# Mutating a minibinder against a bacterial HepT-like protein

The target was a bacterial HepT-like domain-containing protein.

Target sequence: MVAEVHKELENIARLREELEEVIKKRDKVNNRRAQGSILHDFYNCCERIFRRITADINGGFVQSETWNKELLYRMTIEIKGIRPQVVSEELAAELDDYLSFRHVFRNIYGFELKGERLDRLVGKFGRVSKVFGEQIGEFLRRMQQRERRK

Starting binder sequence: GDKEEHKRQAYAAQKEMKALAKELEDGFAGRKSGKAKKERAFLRQQARYILDLIQEAMKAVKKPKKRSQRILSYAQADVANFKKNLAKALQ

All structures and binding changes described here were computed predictions, not measurements.

## 1. Tyr74 and Asp78

The first variant put glutamate in place of the binder's Tyr74 and tyrosine in place of Asp78, both on helix 3. Tyr74 had rested against the target's Glu70, Tyr73, Arg74 and Ile77, while Asp78 formed a salt bridge with that same arginine.

The predicted call was sharply reduced binding, and the starting design remained the parent sequence. No reliable bound arrangement emerged. Losing either the ring or the charge pair could have been responsible.

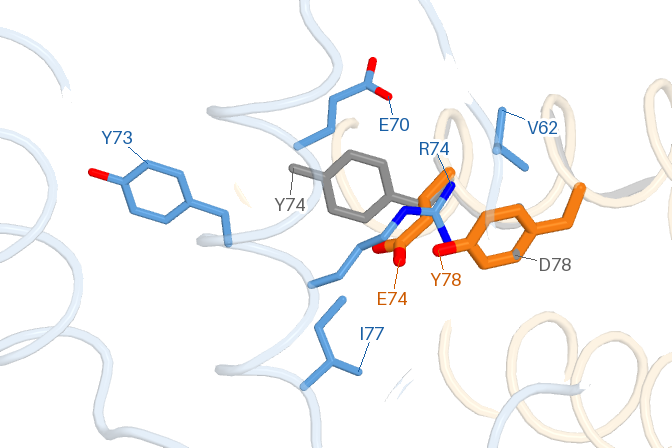
Glutamate at 74 and tyrosine at 78 overlaid on the parent's pose, with old side chains gray, new ones orange, and target Glu70, Tyr73, Arg74 and Ile77 blue. The close-ups each come from a single predicted structure, whose polar contacts are dashed; the text follows the consensus of the predictions, so the two can differ.

## 2. Asp78

Glutamate in place of Asp78 lengthened the binder's partner for target Arg74 by one carbon. Predicted binding was far lower, and the complex could not be modelled with confidence. Since the charge was unchanged, the site probably depended on aspartate's shorter reach.

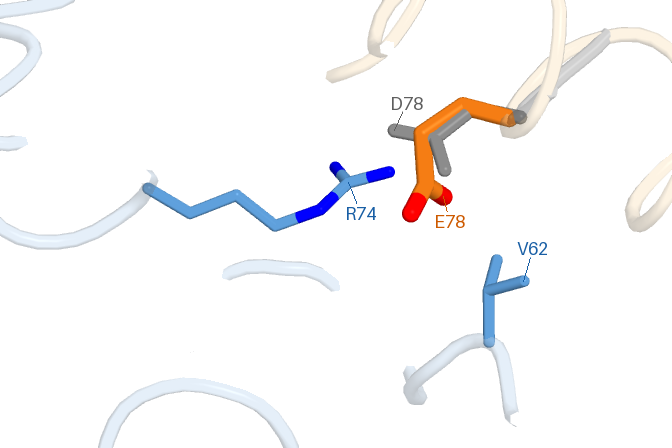
Glutamate in place of Asp78, overlaid on the parent's pose near target Val62 and Arg74.

## 3. Arg67 and Ile71

Helix 3 received valine in place of Arg67 and lysine in place of Ile71. The arginine had hydrogen-bonded to target Thr76 and paired with Glu89, and the isoleucine had touched target Ile77.

For this binder, the pair was predicted to hinder binding severely. No convincing docking remained. Placing a charge against a hydrophobic residue was a plausible cause, though its effect could not be separated from the loss of the arginine.

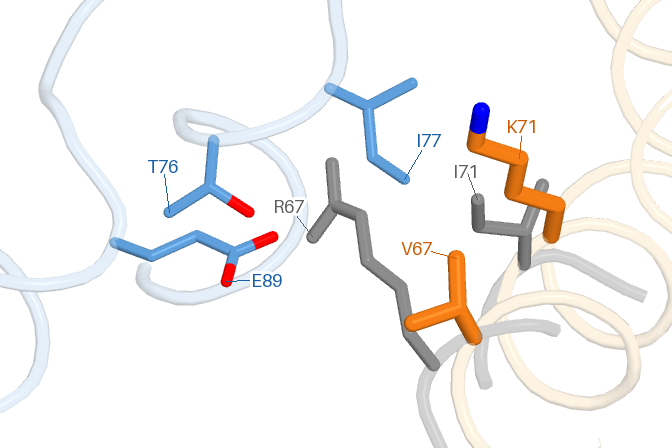
Valine at 67 and lysine at 71, with target Thr76, Ile77 and Glu89.

## 4. Ala77

Next came lysine in place of Ala77, a helix 3 residue with no consistent target contact. The takeaway was that predicted binding improved, and this variant became the parent sequence. The lysine lay against target Glu70 and formed a salt bridge with it, apparently reaching a partner that alanine was too short and nonpolar to use.

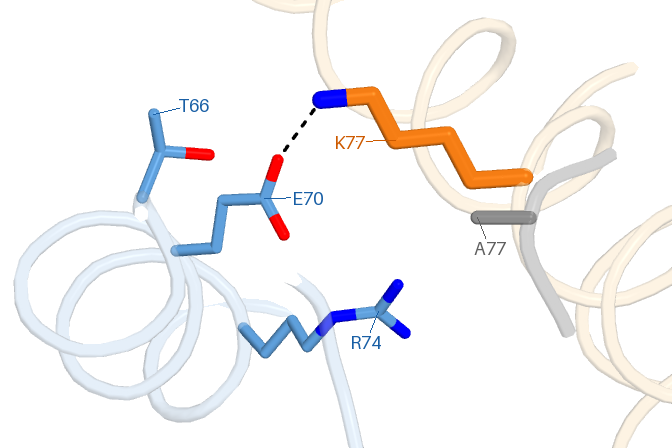
Lysine in place of Ala77, with target Thr66, Glu70 and Arg74.

## 5. Asn81

This variant had phenylalanine in place of Asn81, which grazed target Phe61, Val62 and Gln63 from helix 3. Predicted affinity held, and the mutation was not kept. The new ring met target Phe61, but binder Gln45 lost its hydrogen bond to the backbone of target Ile57, so gain and loss may have cancelled.

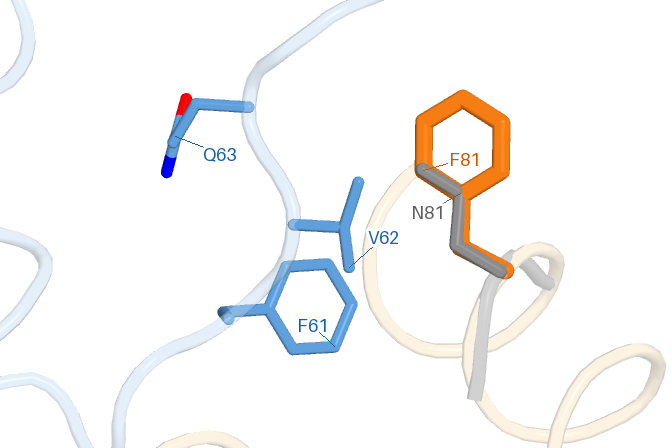
Phenylalanine in place of Asn81, with target Phe61, Val62 and Gln63.

## 6. Lys59 and Arg67

Tyrosine went in place of Lys59, which brushed target Lys80 from helix 2, and glutamine in place of Arg67, the partner of target Thr76 and Glu89. The modelled complex was likely no different in strength, so the parent sequence stayed.

The tyrosine found no lasting contact. The glutamine still touched Glu89, without the arginine's salt bridge or hydrogen bonds, suggesting that those bonds were dispensable here.

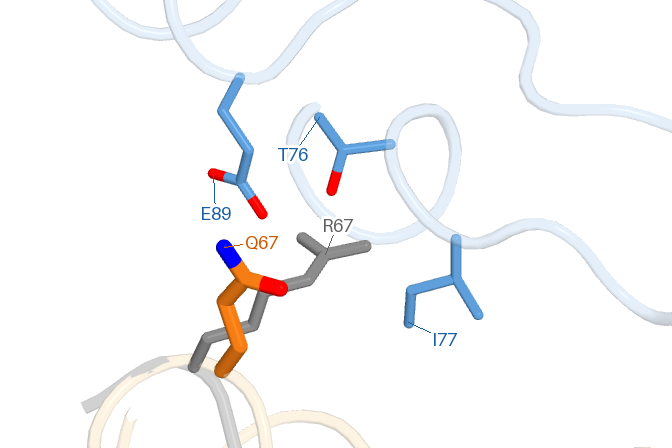
Glutamine in place of Arg67, with target Thr76, Ile77 and Glu89.

## 7. Arg67 and Phe82

Lysine in place of Arg67 again altered the contact with target Thr76 and Glu89. It came with tyrosine in place of Phe82, a helix 3 residue that skimmed target Phe61. The prediction was reduced binding.

The lysine kept the salt bridge but not the bonds to Thr76, the tyrosine made no stable contact, and binder Glu56 slipped off target Glu78. Since the previous variant had tolerated losing those bonds, the added hydroxyl at 82 was a suspect, though never tested alone.

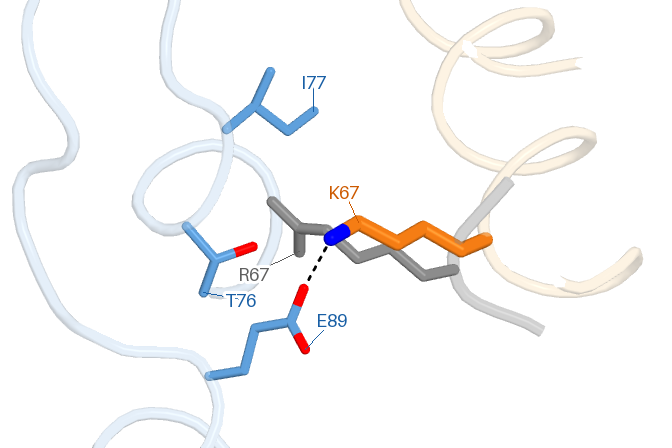
Lysine in place of Arg67, with target Thr76, Ile77 and Glu89.

## 8. Tyr74

Aspartate in place of Tyr74 changed the binder residue lying across target Glu70, Tyr73, Arg74 and Ile77. Computed binding was much lower, with no trustworthy placement of the binder. A short acid probably could not cover the ring's footprint and may also have been repelled by Glu70.

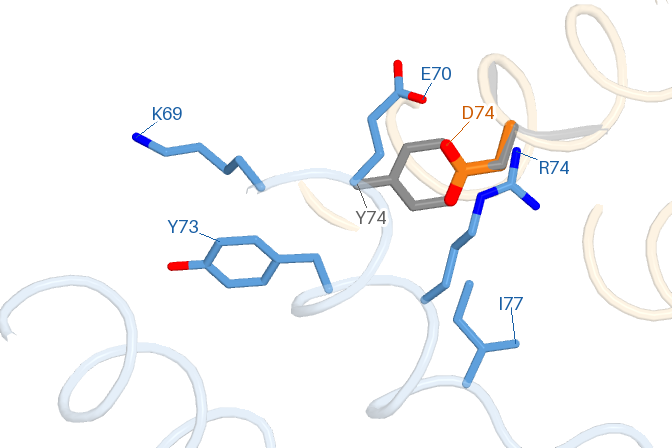
Aspartate in place of Tyr74, overlaid on the parent's pose near target Glu70, Tyr73, Arg74 and Ile77.

## 9. Phe42 and Gln55

On helix 2, alanine went in place of Phe42, which leaned on target Gly59, and lysine in place of Gln55, which had no regular partner. The combination was predicted to help binding, and both mutations were carried forward.

The alanine only grazed Gly59, and the lysine made no persistent contact. These contacts did not explain the gain, and neither mutation could be credited alone.

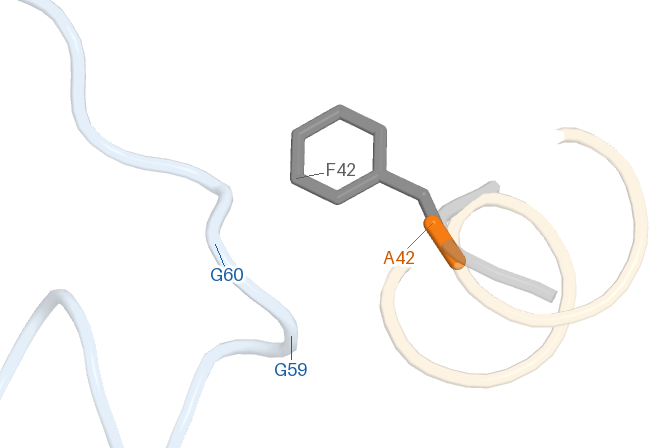
Alanine in place of Phe42, with target Gly59 and Gly60.

## 10. Gln46

Asparagine in place of Gln46 shortened a helix 2 side chain that sat against target Phe61. Modelled binding improved, making this the new parent sequence.

The asparagine kept that contact and hydrogen-bonded to the backbone of target Asn58. Phe61 now met binder Ala42 and Leu43 instead of Asp78 and Asn81, while binder Gln45 settled against target Ile57. The shorter amide seemingly let helix 2 fit this stretch more closely.

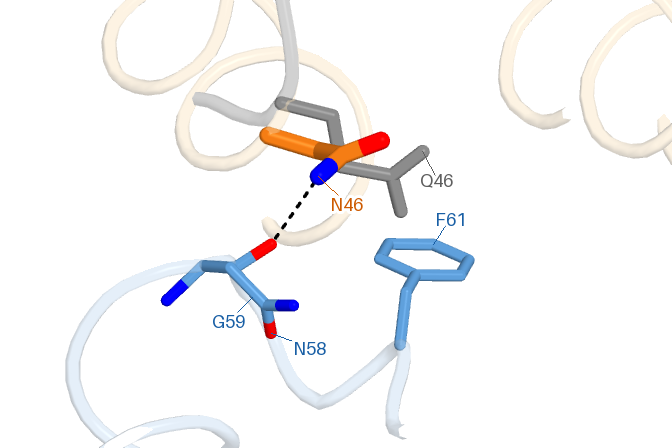
Asparagine in place of Gln46, with target Asn58, Gly59 and Phe61.

## 11. Tyr74

Phenylalanine in place of Tyr74 removed the hydroxyl from the binder ring touching target Glu70, Arg74 and Ile77. Expected affinity held, and tyrosine was retained. Phenylalanine covered the same residues plus target Tyr73, although a backbone hydrogen bond to Arg74 disappeared. The ring appeared to matter more than its hydroxyl.

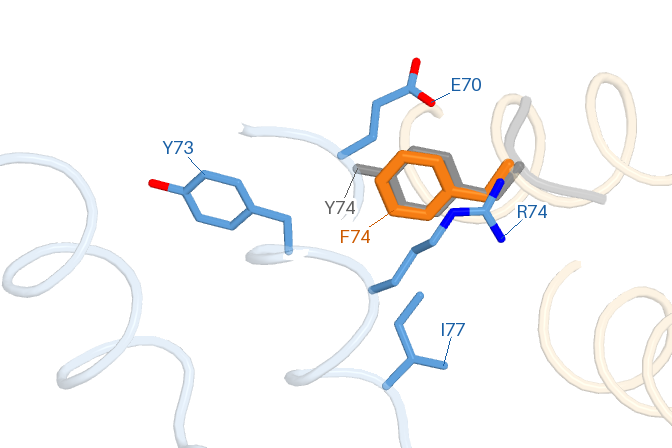
Phenylalanine in place of Tyr74, with target Glu70, Tyr73, Arg74 and Ile77.

## 12. Gln45 and Arg67

This variant combined asparagine in place of Gln45 with threonine in place of Arg67. From helix 2, Gln45 had hydrogen-bonded to the target backbone at Asp56 and Ile57 and lain along Ile57 through Gly59. Arg67 had held target Thr76 and Glu89.

The predicted complex was likely looser than with the parent sequence. Asparagine merely brushed Gly59 and threonine scarcely reached Glu89, though binder Asn81 picked up target Gln63. Both replacements were probably too short for the old bonds, and either could have caused the drop.

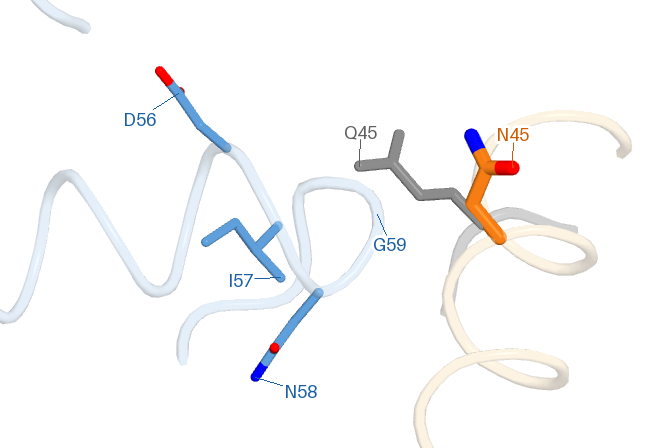
Asparagine in place of Gln45, with target Asp56, Ile57, Asn58 and Gly59.

## 13. Asp52 and Arg70

Asparagine went in place of Asp52, on helix 2 against target Ile82, and methionine in place of Arg70, on helix 3 against target Tyr73. The predicted call was enhanced binding, and both joined the parent sequence.

Each position kept its partner. Binder Arg48 gained a hydrogen bond to the backbone of target Gly81, while also approaching the like-charged target Arg146. Uncharged side chains may have better suited the isoleucine and the aromatic ring, but their separate contributions were unknown.

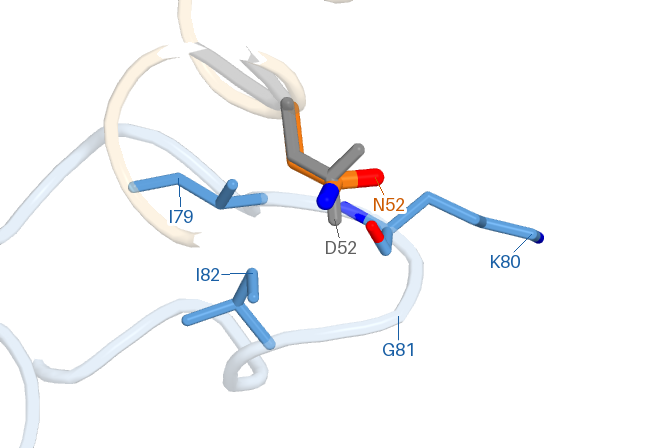
Asparagine in place of Asp52, with target Ile79, Lys80, Gly81 and Ile82.

## 14. Gln45 and Tyr74

Lysine in place of Gln45, which bonded to the backbone of target Asp56 and Ile57, accompanied phenylalanine in place of Tyr74, beside target Glu70, Arg74 and Ile77. Predicted binding was steady, and neither was adopted.

Lysine kept the Asp56 bond and touched target Ile57 and Gly59, while phenylalanine preserved the ring's contacts and added target Tyr73. A long hydrogen-bond donor seemed sufficient at 45.

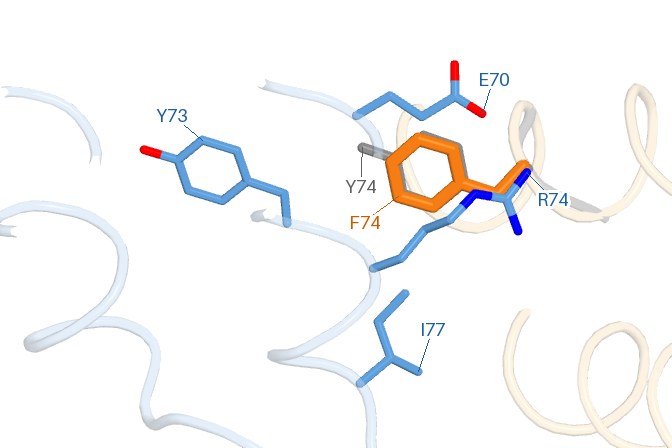
Phenylalanine in place of Tyr74, with target Glu70, Tyr73, Arg74 and Ile77.

## 15. Tyr74

Lysine in place of Tyr74 set a positive charge where the binder's ring met target Glu70, Arg74 and Ile77. It was predicted to hinder binding greatly, and no dependable complex formed. The flexible chain probably lacked the ring's broad surface, and Arg74 may have repelled it.

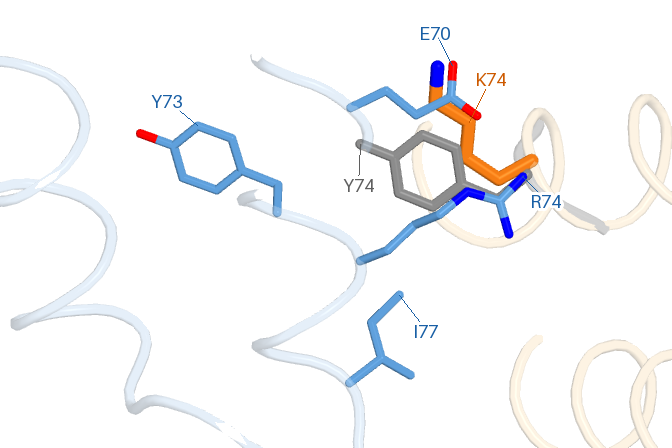
Lysine in place of Tyr74, overlaid on the parent's pose near target Glu70, Tyr73, Arg74 and Ile77.

## 16. Leu53

Phenylalanine in place of Leu53 enlarged a helix 2 residue resting on target Ile79. The takeaway was that computed binding held steady, so leucine stayed. The ring reached target Ile77 as well as Ile79, suggesting that this hydrophobic patch had room for extra bulk but little need of it.

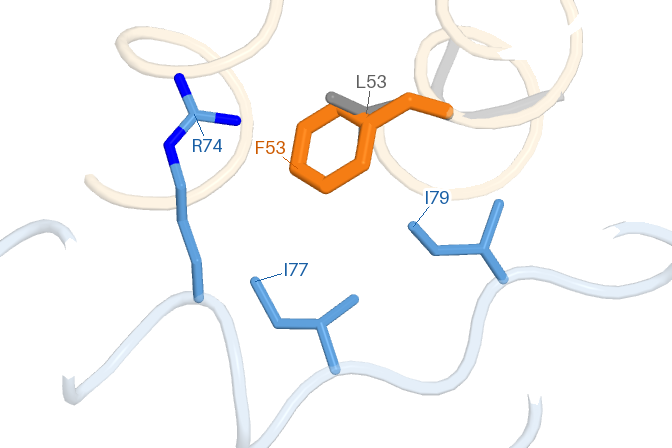
Phenylalanine in place of Leu53, with target Arg74, Ile77 and Ile79.

## 17. Tyr74

Tryptophan in place of Tyr74 brought a larger ring to the binder's contact with target Glu70, Arg74 and Ile77. Predicted affinity was about the same, leaving the parent sequence unchanged. Tryptophan kept those contacts and added target Tyr73, while binder Leu53 lost touch with target Ile79. The site appeared to accept aromatic rings of different sizes.

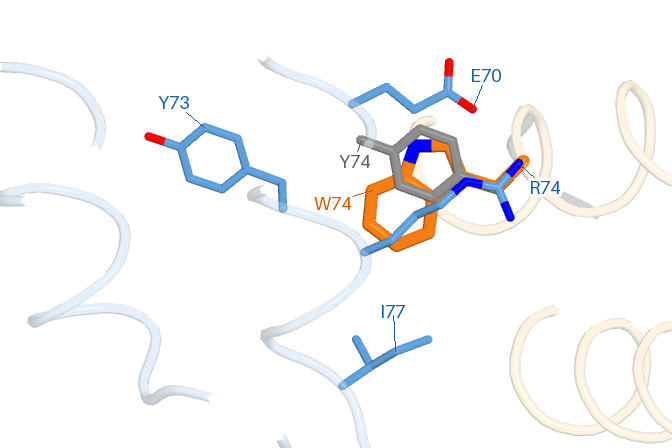
Tryptophan in place of Tyr74, with target Glu70, Tyr73, Arg74 and Ile77.

## 18. Leu43 and Tyr74

Phenylalanine went in place of Leu43, on helix 2 against target Phe61, and aspartate in place of Tyr74, over target Glu70, Arg74 and Ile77. The modelled complex was likely looser than with the parent sequence.

Phenylalanine maintained the Phe61 contact. Aspartate formed a salt bridge with Arg74 but sat near the negative Glu70. Among other shifts, binder Arg67 lost its bonds to target Thr76, and binder Asn52 gained one to the backbone of target Lys80. Losing the ring was the likeliest cause. The drop was milder than in variant 8, perhaps because helix 2 now gave more support.

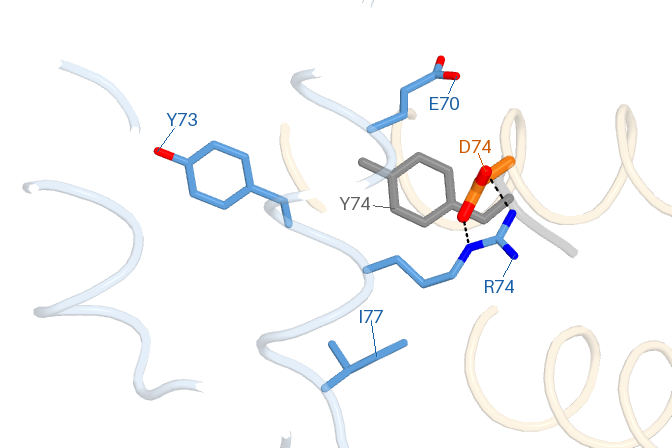
Aspartate in place of Tyr74, with target Glu70, Tyr73, Arg74 and Ile77.

## The resulting design

Variant 13 was the best overall, with a confidently modelled interface and far better predicted binding than the start. Its mutations gave the binder Ala42, Asn46, Asn52, Lys55, Met70 and Lys77.

Final binder sequence: GDKEEHKRQAYAAQKEMKALAKELEDGFAGRKSGKAKKERAALRQNARYILNLIKEAMKAVKKPKKRSQMILSYAQKDVANFKKNLAKALQ

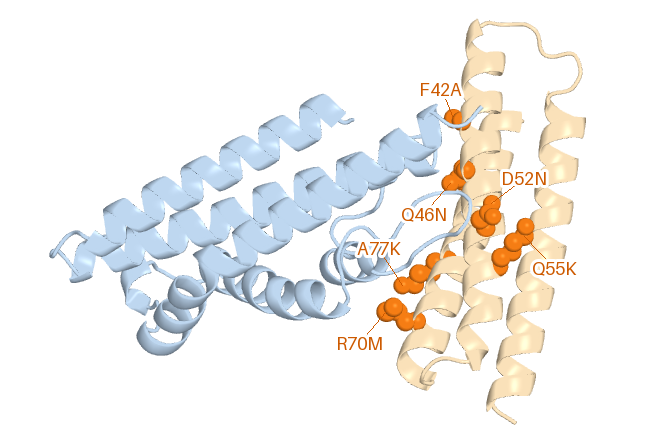
The whole final complex, with the target pale blue, the binder pale orange and side chains that differ from the start as orange spheres.

## What this target wanted from a binder

On helix 3, the predictions favored an aromatic ring at binder position 74, lying over target Glu70, Arg74 and Ile77. Tyrosine, phenylalanine and tryptophan served about equally. Nearby, they favored complementary charges, with Lys77 facing target Glu70 and the short Asp78 facing target Arg74. The best design also set nonpolar Met70 and Ile71 against target Tyr73 and Ile77. Position 67 was less clear because it never changed alone, but glutamine appeared able to stand in for arginine.

On helix 2, the predictions favored hydrogen-bond donors sized to reach the target backbone from Asp56 to Asn58: a long glutamine or lysine at 45 and a shorter asparagine at 46. Binder Ala42 and Leu43 met target Phe61, and either leucine or phenylalanine at 53 covered target Ile79. Binder Arg48, Tyr49, Asn52 and Glu56 lined the target loop from Glu78 to Ile82, although none was tested alone.

The predictions argued most clearly against a charge of either sign at binder position 74 and a longer acid at 78. With less certainty, since they came paired with other mutations, lysine at 71, asparagine at 45 and tyrosine at 82 were also choices to avoid.